User: The target is small ribosomal subunit protein bS16c: MVKLRLKRCGRKQRAVYRIVAIDVRSRREGRDLQKVGFYDPIKSQTYLNVPAILDFLEKGAQPTETVYDILKRAEVFKEFRLNQTKFN

The starting nanobody, numbered sequentially along its chain, is: QVQLVESGGGLVQAGGSLRLSCAASGSSLILLNGGWYRQAPGKQREVVATSRLYGPTDYADSVKGRFTISRDNDKNTVDLQMNNLKPEDTADYYCRAVLRDSRGNRYIYWGQGTQVTVSS

The two are predicted to dock like this:
Amino acid sequence: MVKLRLKRCGRKQRAVYRIVAIDVRSRREGRDLQKVGFYDPIKSQTYLNVPAILDFLEKGAQPTETVYDILKRAEVFKEFRLNQTKFN
Amino acid sequence: QVQLVESGGGLVQAGGSLRLSCAASGSSLILLNGGWYRQAPGKQREVVATSRLYGPTDYADSVKGRFTISRDNDKNTVDLQMNNLKPEDTADYYCRAVLRDSRGNRYIYWGQGTQVTVSS
């Protein structure tokens, strides 16, 4: 199973978060498959690689609640929904 | 690097008007959402108004009929016209932008804020 989740980086007093696709079904600990964005709470900046995120979602990746909220506020799901309504 | 430049805050008497302006530098980006938020001392930041490229414009109930959000997609600006100001509108006002590049990547930025003070 692949999840989209935050991964804390920048250990000192300057924490930033990567948004990663990670395979949690491996017998060893989960592996990062791809970095698909970041969130810097100090600079109040967010970056999302939406083409990659949509590709993972179409393949069944599950976002955590926090990542889901980030994607919703970035209008990512509006593009995803528009593509699905085209099939009607 | 994208920065949001806020302007237009200040001191105004109750019943007066102010216009806040927010410009996103980095002109190759498309403004999907532009919004104004505010935070009064000791309170949580709240949404005031949101202008969406693909969707409705929304206002907080407390500002409906008094505030108007507008956008200029060519300049990537989001303005908030504030009329009939009340002392309870006193707050730091923050611009928030959701920007999209030609590949569809998203960039979300907040401005540094501009103070609005409404005296009675």

Advisor: All structures and binding outcomes here are computational predictions, and none has been measured.

User: What does N105→S do? In the binder's CDR3, N105 rests against target Y47.

Advisor: It is predicted to diminish binding, so the starting design remains the template. The variant cannot be placed reliably on the target. Serine may be too short to preserve the contact with Y47.

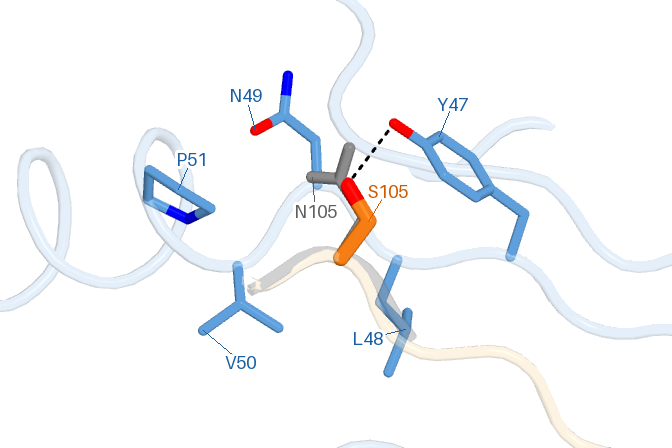
N105→S near target Y47, L48 and N49, with the old side chain in gray, the new one in orange and target residues in blue. Dashes in these pictures mark polar contacts in a single prediction; the text counts only contacts that most of the models share.

User: What about I108→Q? This CDR3 isoleucine forms a backbone hydrogen bond with target T46 and nestles against T46 and A74.

Advisor: The result is a predicted loss, with an uncertain binding geometry. Glutamine can offer the same backbone bond, so the likelier problem is a polar amide on a patch suited to a hydrophobic side chain.

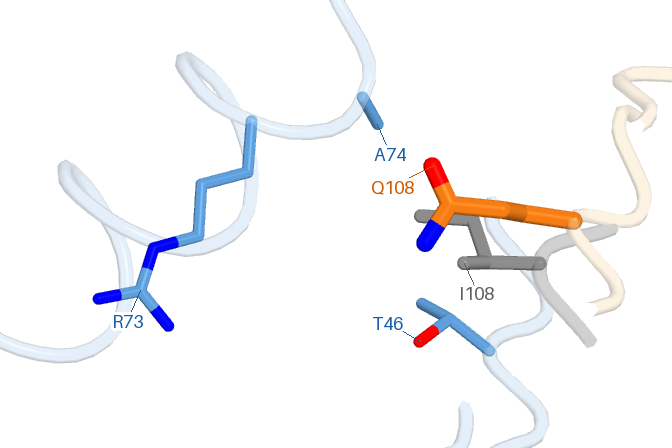
I108→Q with target T46, R73 and A74.

User: And Y54→W + I108→V? Binder Y54, in CDR2, makes a backbone hydrogen bond to target K78, while I108 lies against target T46 and A74.

Advisor: Together they are expected to reduce affinity. No dependable arrangement emerges. Valine may underfill isoleucine's space, or tryptophan may be too bulky, but the two effects cannot be separated.

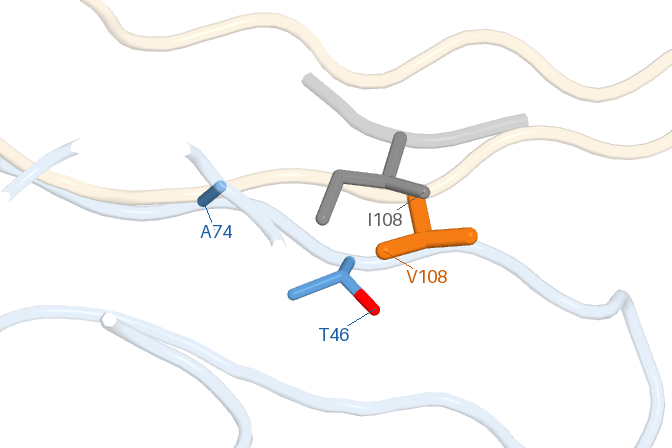
I108→V overlaid on the template's pose, with target T46 and A74.

User: How does Y107→N fare? The CDR3 tyrosine leans on target Y47.

Advisor: Binding is predicted to weaken, and the new contacts are unresolved. A small polar amide probably cannot replace the broad surface that an aromatic ring presents to Y47.

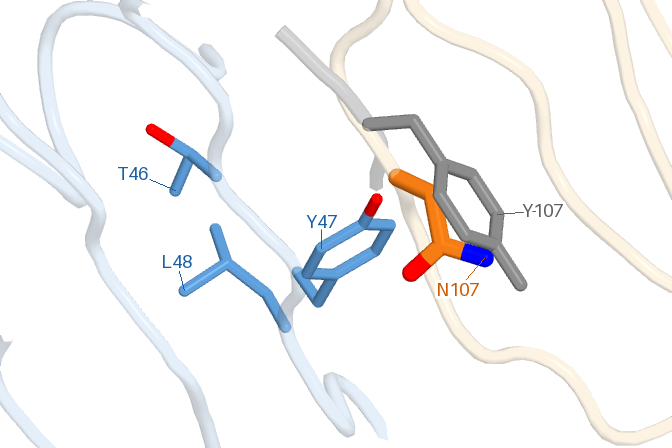
Y107→N beside target T46, Y47 and L48.

User: What happens with L32→I + N105→S? Binder L32, in CDR1, only grazes target A74 and E75, and N105 contacts target Y47.

Advisor: This pair gives a predicted loss and no trustworthy placement. N105→S is already unfavorable alone, so it may account for the result, and L32→I evidently does not rescue it.

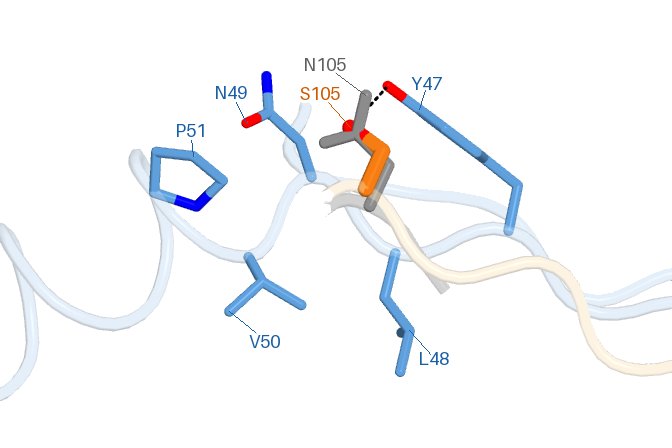
N105→S with target Y47 through P51.

User: Consider G104→R + I108→V + Y109→D, all in CDR3. G104 brushes target V50 and P51, I108 meets target T46 and A74, and Y109 lies against target Q45.

Advisor: The combination is predicted to diminish binding. Its position on the target is uncertain. Two new charges arrive while the side chains at 108 and 109 shrink, and any of these changes could contribute.

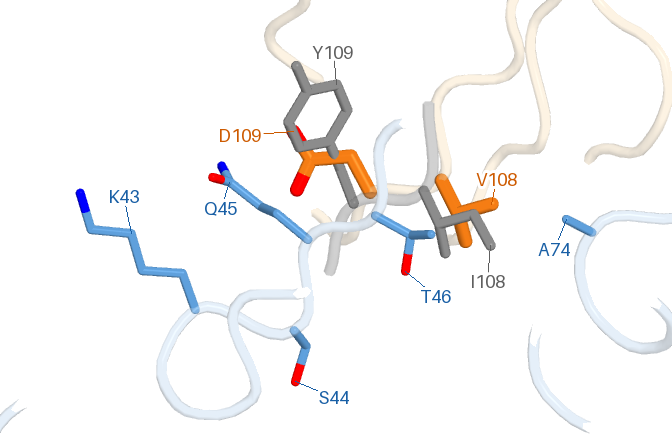
I108→V and Y109→D near target Q45, T46 and A74.

User: What of G104→P + Y109→G? The binder's glycine skims target V50 and P51, and its tyrosine covers target Q45.

Advisor: Affinity is expected to fall, with no well-defined complex. Proline restricts the backbone, while glycine at 109 removes the side chain facing Q45. Either might unsettle the loop.

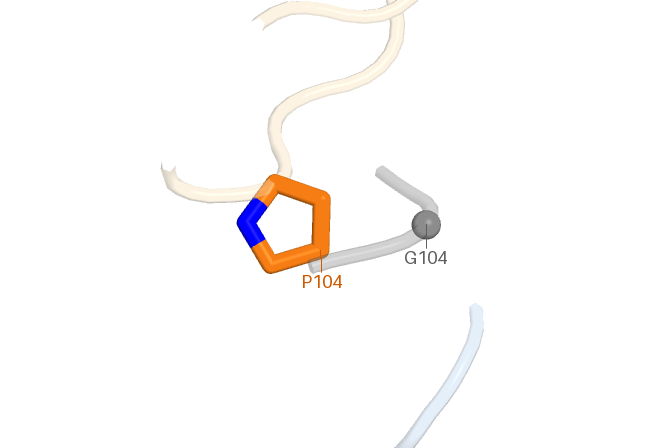
G104→P overlaid on the template's pose, with no target residue close enough to draw.

User: How about Y54→F + Y109→R? Binder Y54 has its backbone bond to target K78, and Y109 sits against target Q45.

Advisor: A loss is predicted, and the contacts cannot be assigned reliably. Phenylalanine only removes a hydroxyl, whereas arginine brings positive charge to an already basic target, but neither change is isolated.

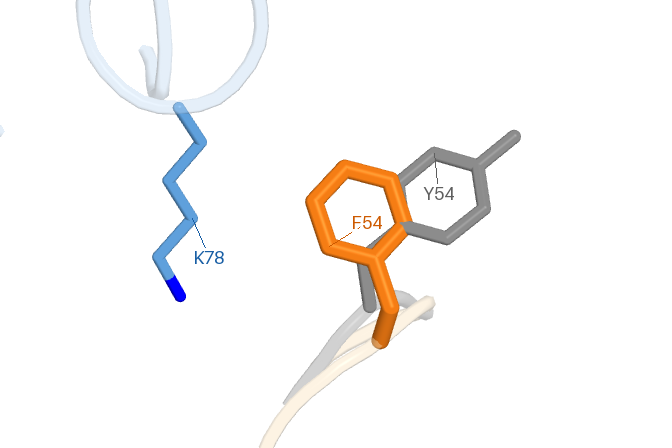
Y54→F overlaid on the template's pose, with target K78.

User: What does Y109→M do by itself, at that same contact with target Q45?

Advisor: It brings a large predicted gain, and this variant becomes the template. Methionine also rests on Q45, so the contacts alone do not explain the size of the effect. Its flexible, uncharged side chain may fit this strand better than a rigid ring.

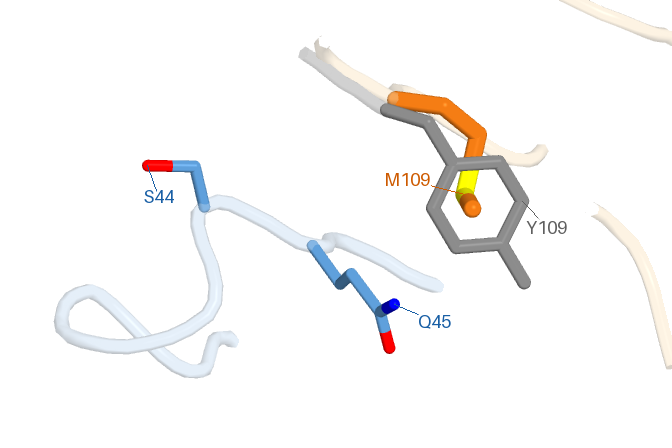
Y109→M beside target S44 and Q45.

User: And V98→H + R103→Q, both in CDR3? V98 presses against target A74, while R103 has only a marginal contact with target P51.

Advisor: They are predicted to diminish binding sharply, leaving the docking uncertain. A larger, polar histidine may suit the small nonpolar A74 poorly, though removing the arginine could also matter.

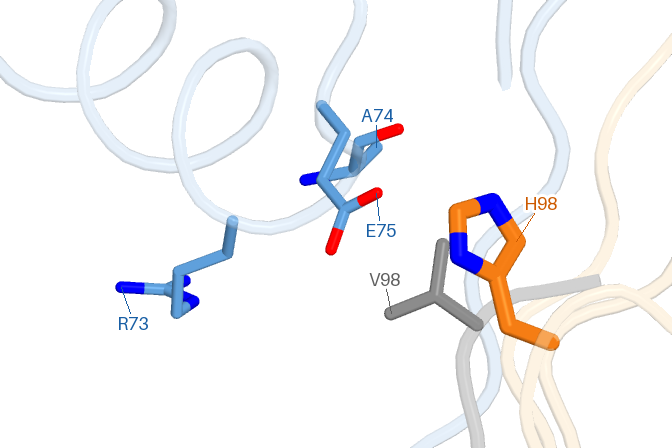
V98→H near target R73, A74 and E75.

User: What about Y54→I + R106→Y + Y107→W? In this template, binder Y54 only grazes target K78, and Y107 contacts target Y47. Binder R106 pairs its backbone with target L48 and lies against L48, V50, A74 and V76. It also hydrogen-bonds to the backbone of target A74 and E75 and forms a salt bridge with E79.

Advisor: The set is expected to enhance affinity and becomes the template. Binder Y106 keeps the L48 backbone bond and the nonpolar contacts, and both touches and hydrogen-bonds to target E79. W107 spans target F38 and Y47, and I54 makes a backbone hydrogen bond to target K78.

Elsewhere, binder R52 gains close contact and a salt bridge with target E75, and R96 bonds to the backbone of target R73. Binder N33 sits less snugly on E75, V98 eases off A74, and N105 loses a bond to the V50 backbone. Broader aromatic coverage plausibly helps, but no single change can take the credit.

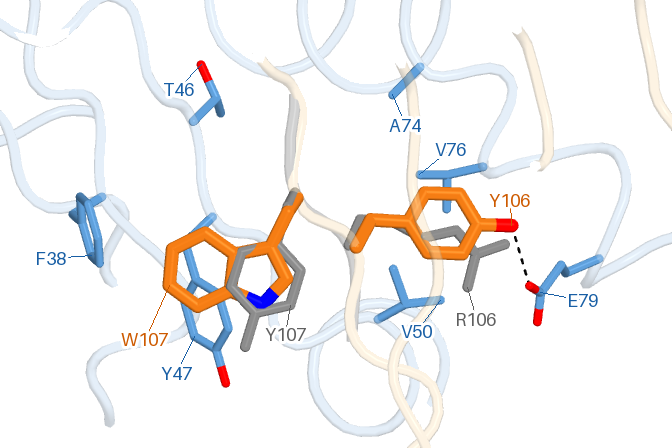
R106→Y and Y107→W among target F38, Y47, V50, V76 and E79.

User: What does G104→S do alone? The binder's glycine makes only faint contact with target V50 and P51.

Advisor: It produces a large predicted loss. Serine settles against P51, but binder Y106 loses its close fit against target E79. The loop may need glycine's backbone freedom, or have little room for a side chain here.

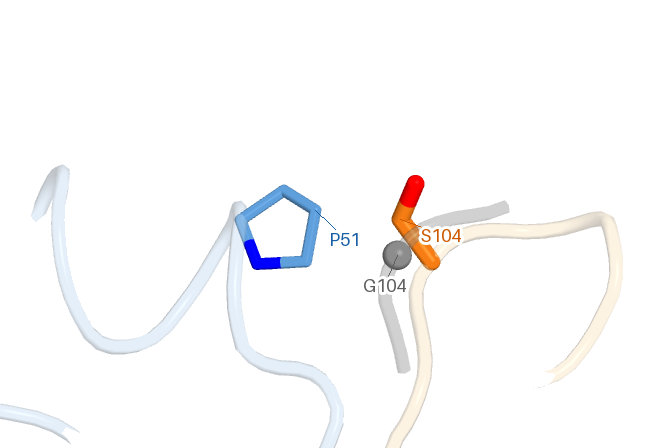
G104→S next to target P51.

User: Then L32→W + I54→L + G104→K? Binder L32 brushes target E79, I54 has a backbone bond to target K78, and G104 skims target V50 and P51.

Advisor: Affinity is expected to drop steeply. Neither W32 nor L54 holds a lasting contact, and K104 hardly reaches P51. Binder N33 switches its hydrogen bond from target E75 to E79, R52 loosens against E75, and R100 loses its salt bridge with E79. Replacing the glycine is a plausible cause, though the other changes may contribute.

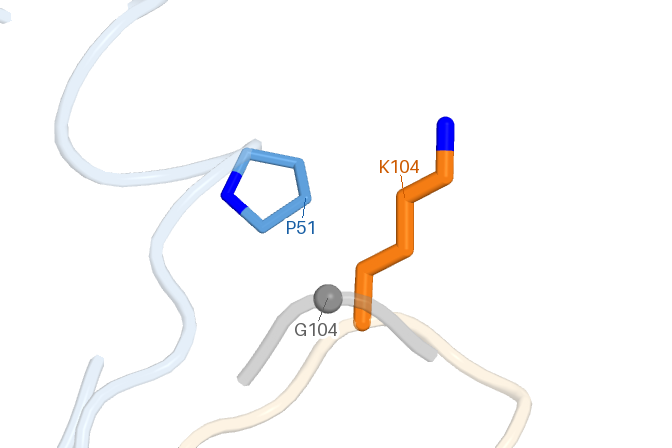
G104→K near target P51.

User: How does D58→E + V98→I fare? Binder D58, in CDR2, has no consistent target contact, and V98 now just reaches target A74.

Advisor: This pair is predicted to boost binding and is carried forward as the template. I98 fits against target A74 and E75, while E58 stays out of steady contact. Binder R52 and Y106 fit less closely against target E75 and E79, respectively. Isoleucine's extra carbon may fill a gap, although its effect is not isolated from that of D58→E.

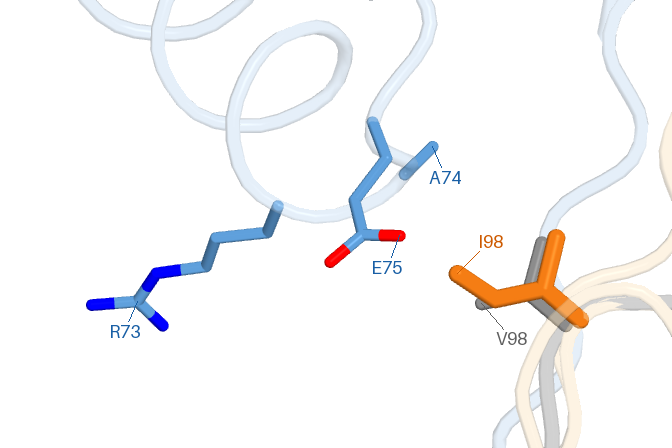
V98→I with target R73, A74 and E75.

User: What about G104→W + Y106→M + W107→Y? Binder G104 grazes target V50 and P51, and W107 covers target F38 and Y47. Y106 pairs with the target's L48 backbone, touches V50 and V76, and hydrogen-bonds to E79.

Advisor: The outcome is a predicted loss. W104 reaches target P51, E79, F80 and N83. Binder L32 and I54 gain contact with E79 and N83, respectively, and R52 forms a salt bridge with E79. However, M106 lacks the hydrogen bond to E79, Y107 misses F38, and binder N105 slips off target N49. The added contacts apparently fail to offset the lost ones, or the cost of replacing glycine.

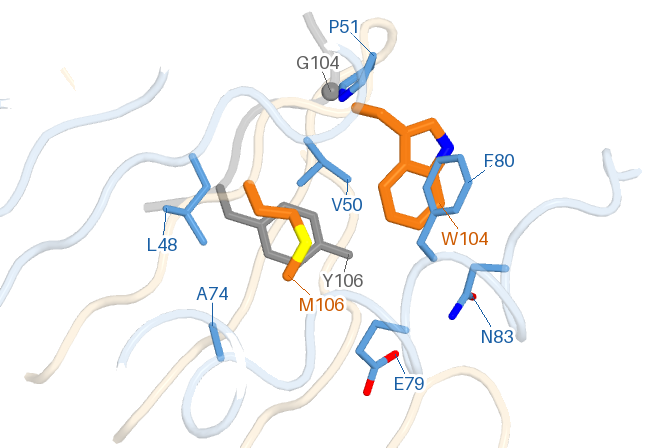
Y106→M and G104→W near target L48, V50, P51, E79, F80 and N83.

User: And T57→P? This CDR2 threonine makes no sustained contact with the target.

Advisor: Predicted binding is essentially unchanged, and the template keeps T57. Proline makes no sustained contact either, which may explain why it is tolerated.

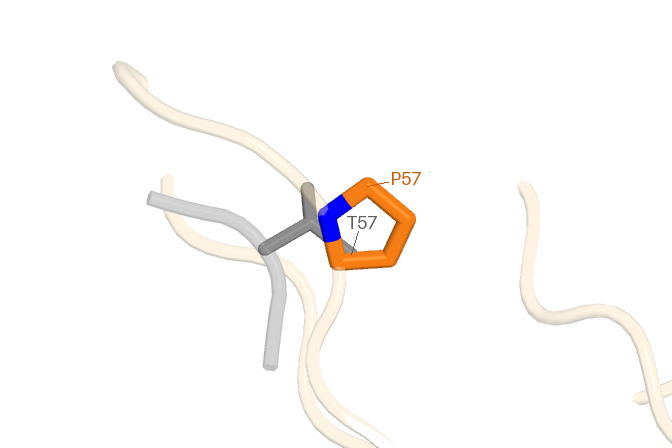
T57→P, with no target residue near enough to show.

User: What happens with I98→H + G104→V + I108→Q? Binder I98 contacts target A74 and E75, and G104 brushes V50 and P51. I108 bonds to the target's T46 backbone and nestles against T46, L48 and A74.

Advisor: A large loss is predicted, with no reliable placement. Both isoleucines touching A74 become polar, and the glycine gives way to a branched residue. This fits the earlier results at these positions, without showing each change's share.

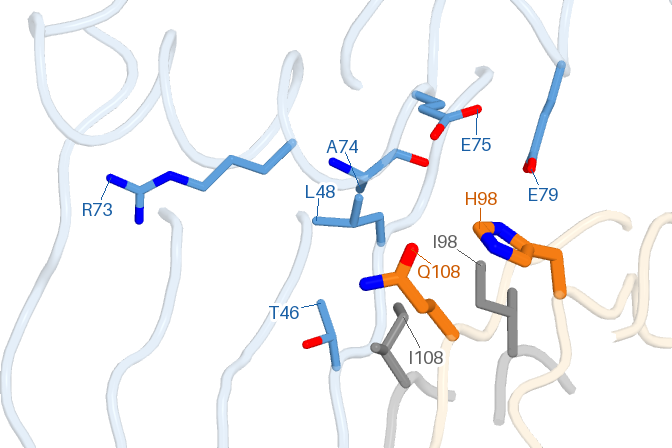
I108→Q and I98→H around target T46, L48, A74 and E75.

User: How about R103→K + G104→D + N105→W? Binder R103 and N105 both hydrogen-bond to target Y47 in this template, and N105 also lies along Y47, L48 and N49. G104 skims target V50 and P51.

Advisor: These changes are expected to reduce affinity, so the template stays. W105 contacts target V36, Y47, L48 and N49, D104 meets P51, and K103 only grazes Y47. Both original hydrogen bonds to Y47 disappear, although binder D101 supplies a new one, and W107 loses target F38. Those losses, or the missing glycine, may outweigh the larger ring's reach.

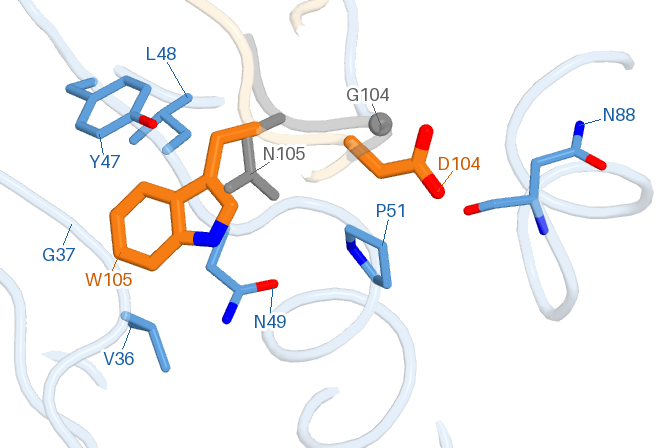
N105→W and G104→D near target V36, Y47, L48, N49 and P51.

User: Which design is best overall, and what does this target want?

Advisor: The best carries Y54→I + D58→E + V98→I + R106→Y + Y107→W + Y109→M, with a confidently modelled interface and a large predicted gain over the start: QVQLVESGGGLVQAGGSLRLSCAASGSSLILLNGGWYRQAPGKQREVVATSRLIGPTEYADSVKGRFTISRDNDKNTVDLQMNNLKPEDTADYYCRAILRDSRGNYWIMWGQGTQVTVSS

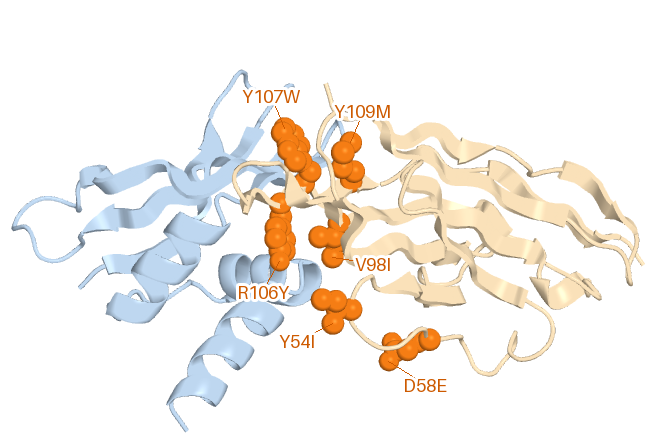
The final complex, with the target in pale blue, the binder in pale orange and side chains differing from the start as orange spheres.

The predictions favor a binder that runs along the target's strand, with Y106, I108 and W110 making backbone hydrogen bonds to target L48, T46 and S44. On that frame, they favor methionine at 109 against target Q45, an aromatic at 107 over Y47 and ideally F38, and isoleucines at 98 and 108 against A74. Tyrosine at 106 combines nonpolar contact with target V50 and V76 with a hydrogen bond to E79, though the choices at 98 and 106, and tryptophan at 107, appear only in combinations.

Polar contacts complete the modelled interface: binder R103 and N105 to target Y47, N33 and R52 to E75, R96 to the R73 backbone, and a backbone bond between I54 and K78.

The predictions favor keeping glycine at 104, since every variant replacing it loses, even when it adds contacts. They argue against serine at 105, asparagine at 107 and glutamine at 108 and, less directly, against histidine at 98 or a charged residue or glycine at 109.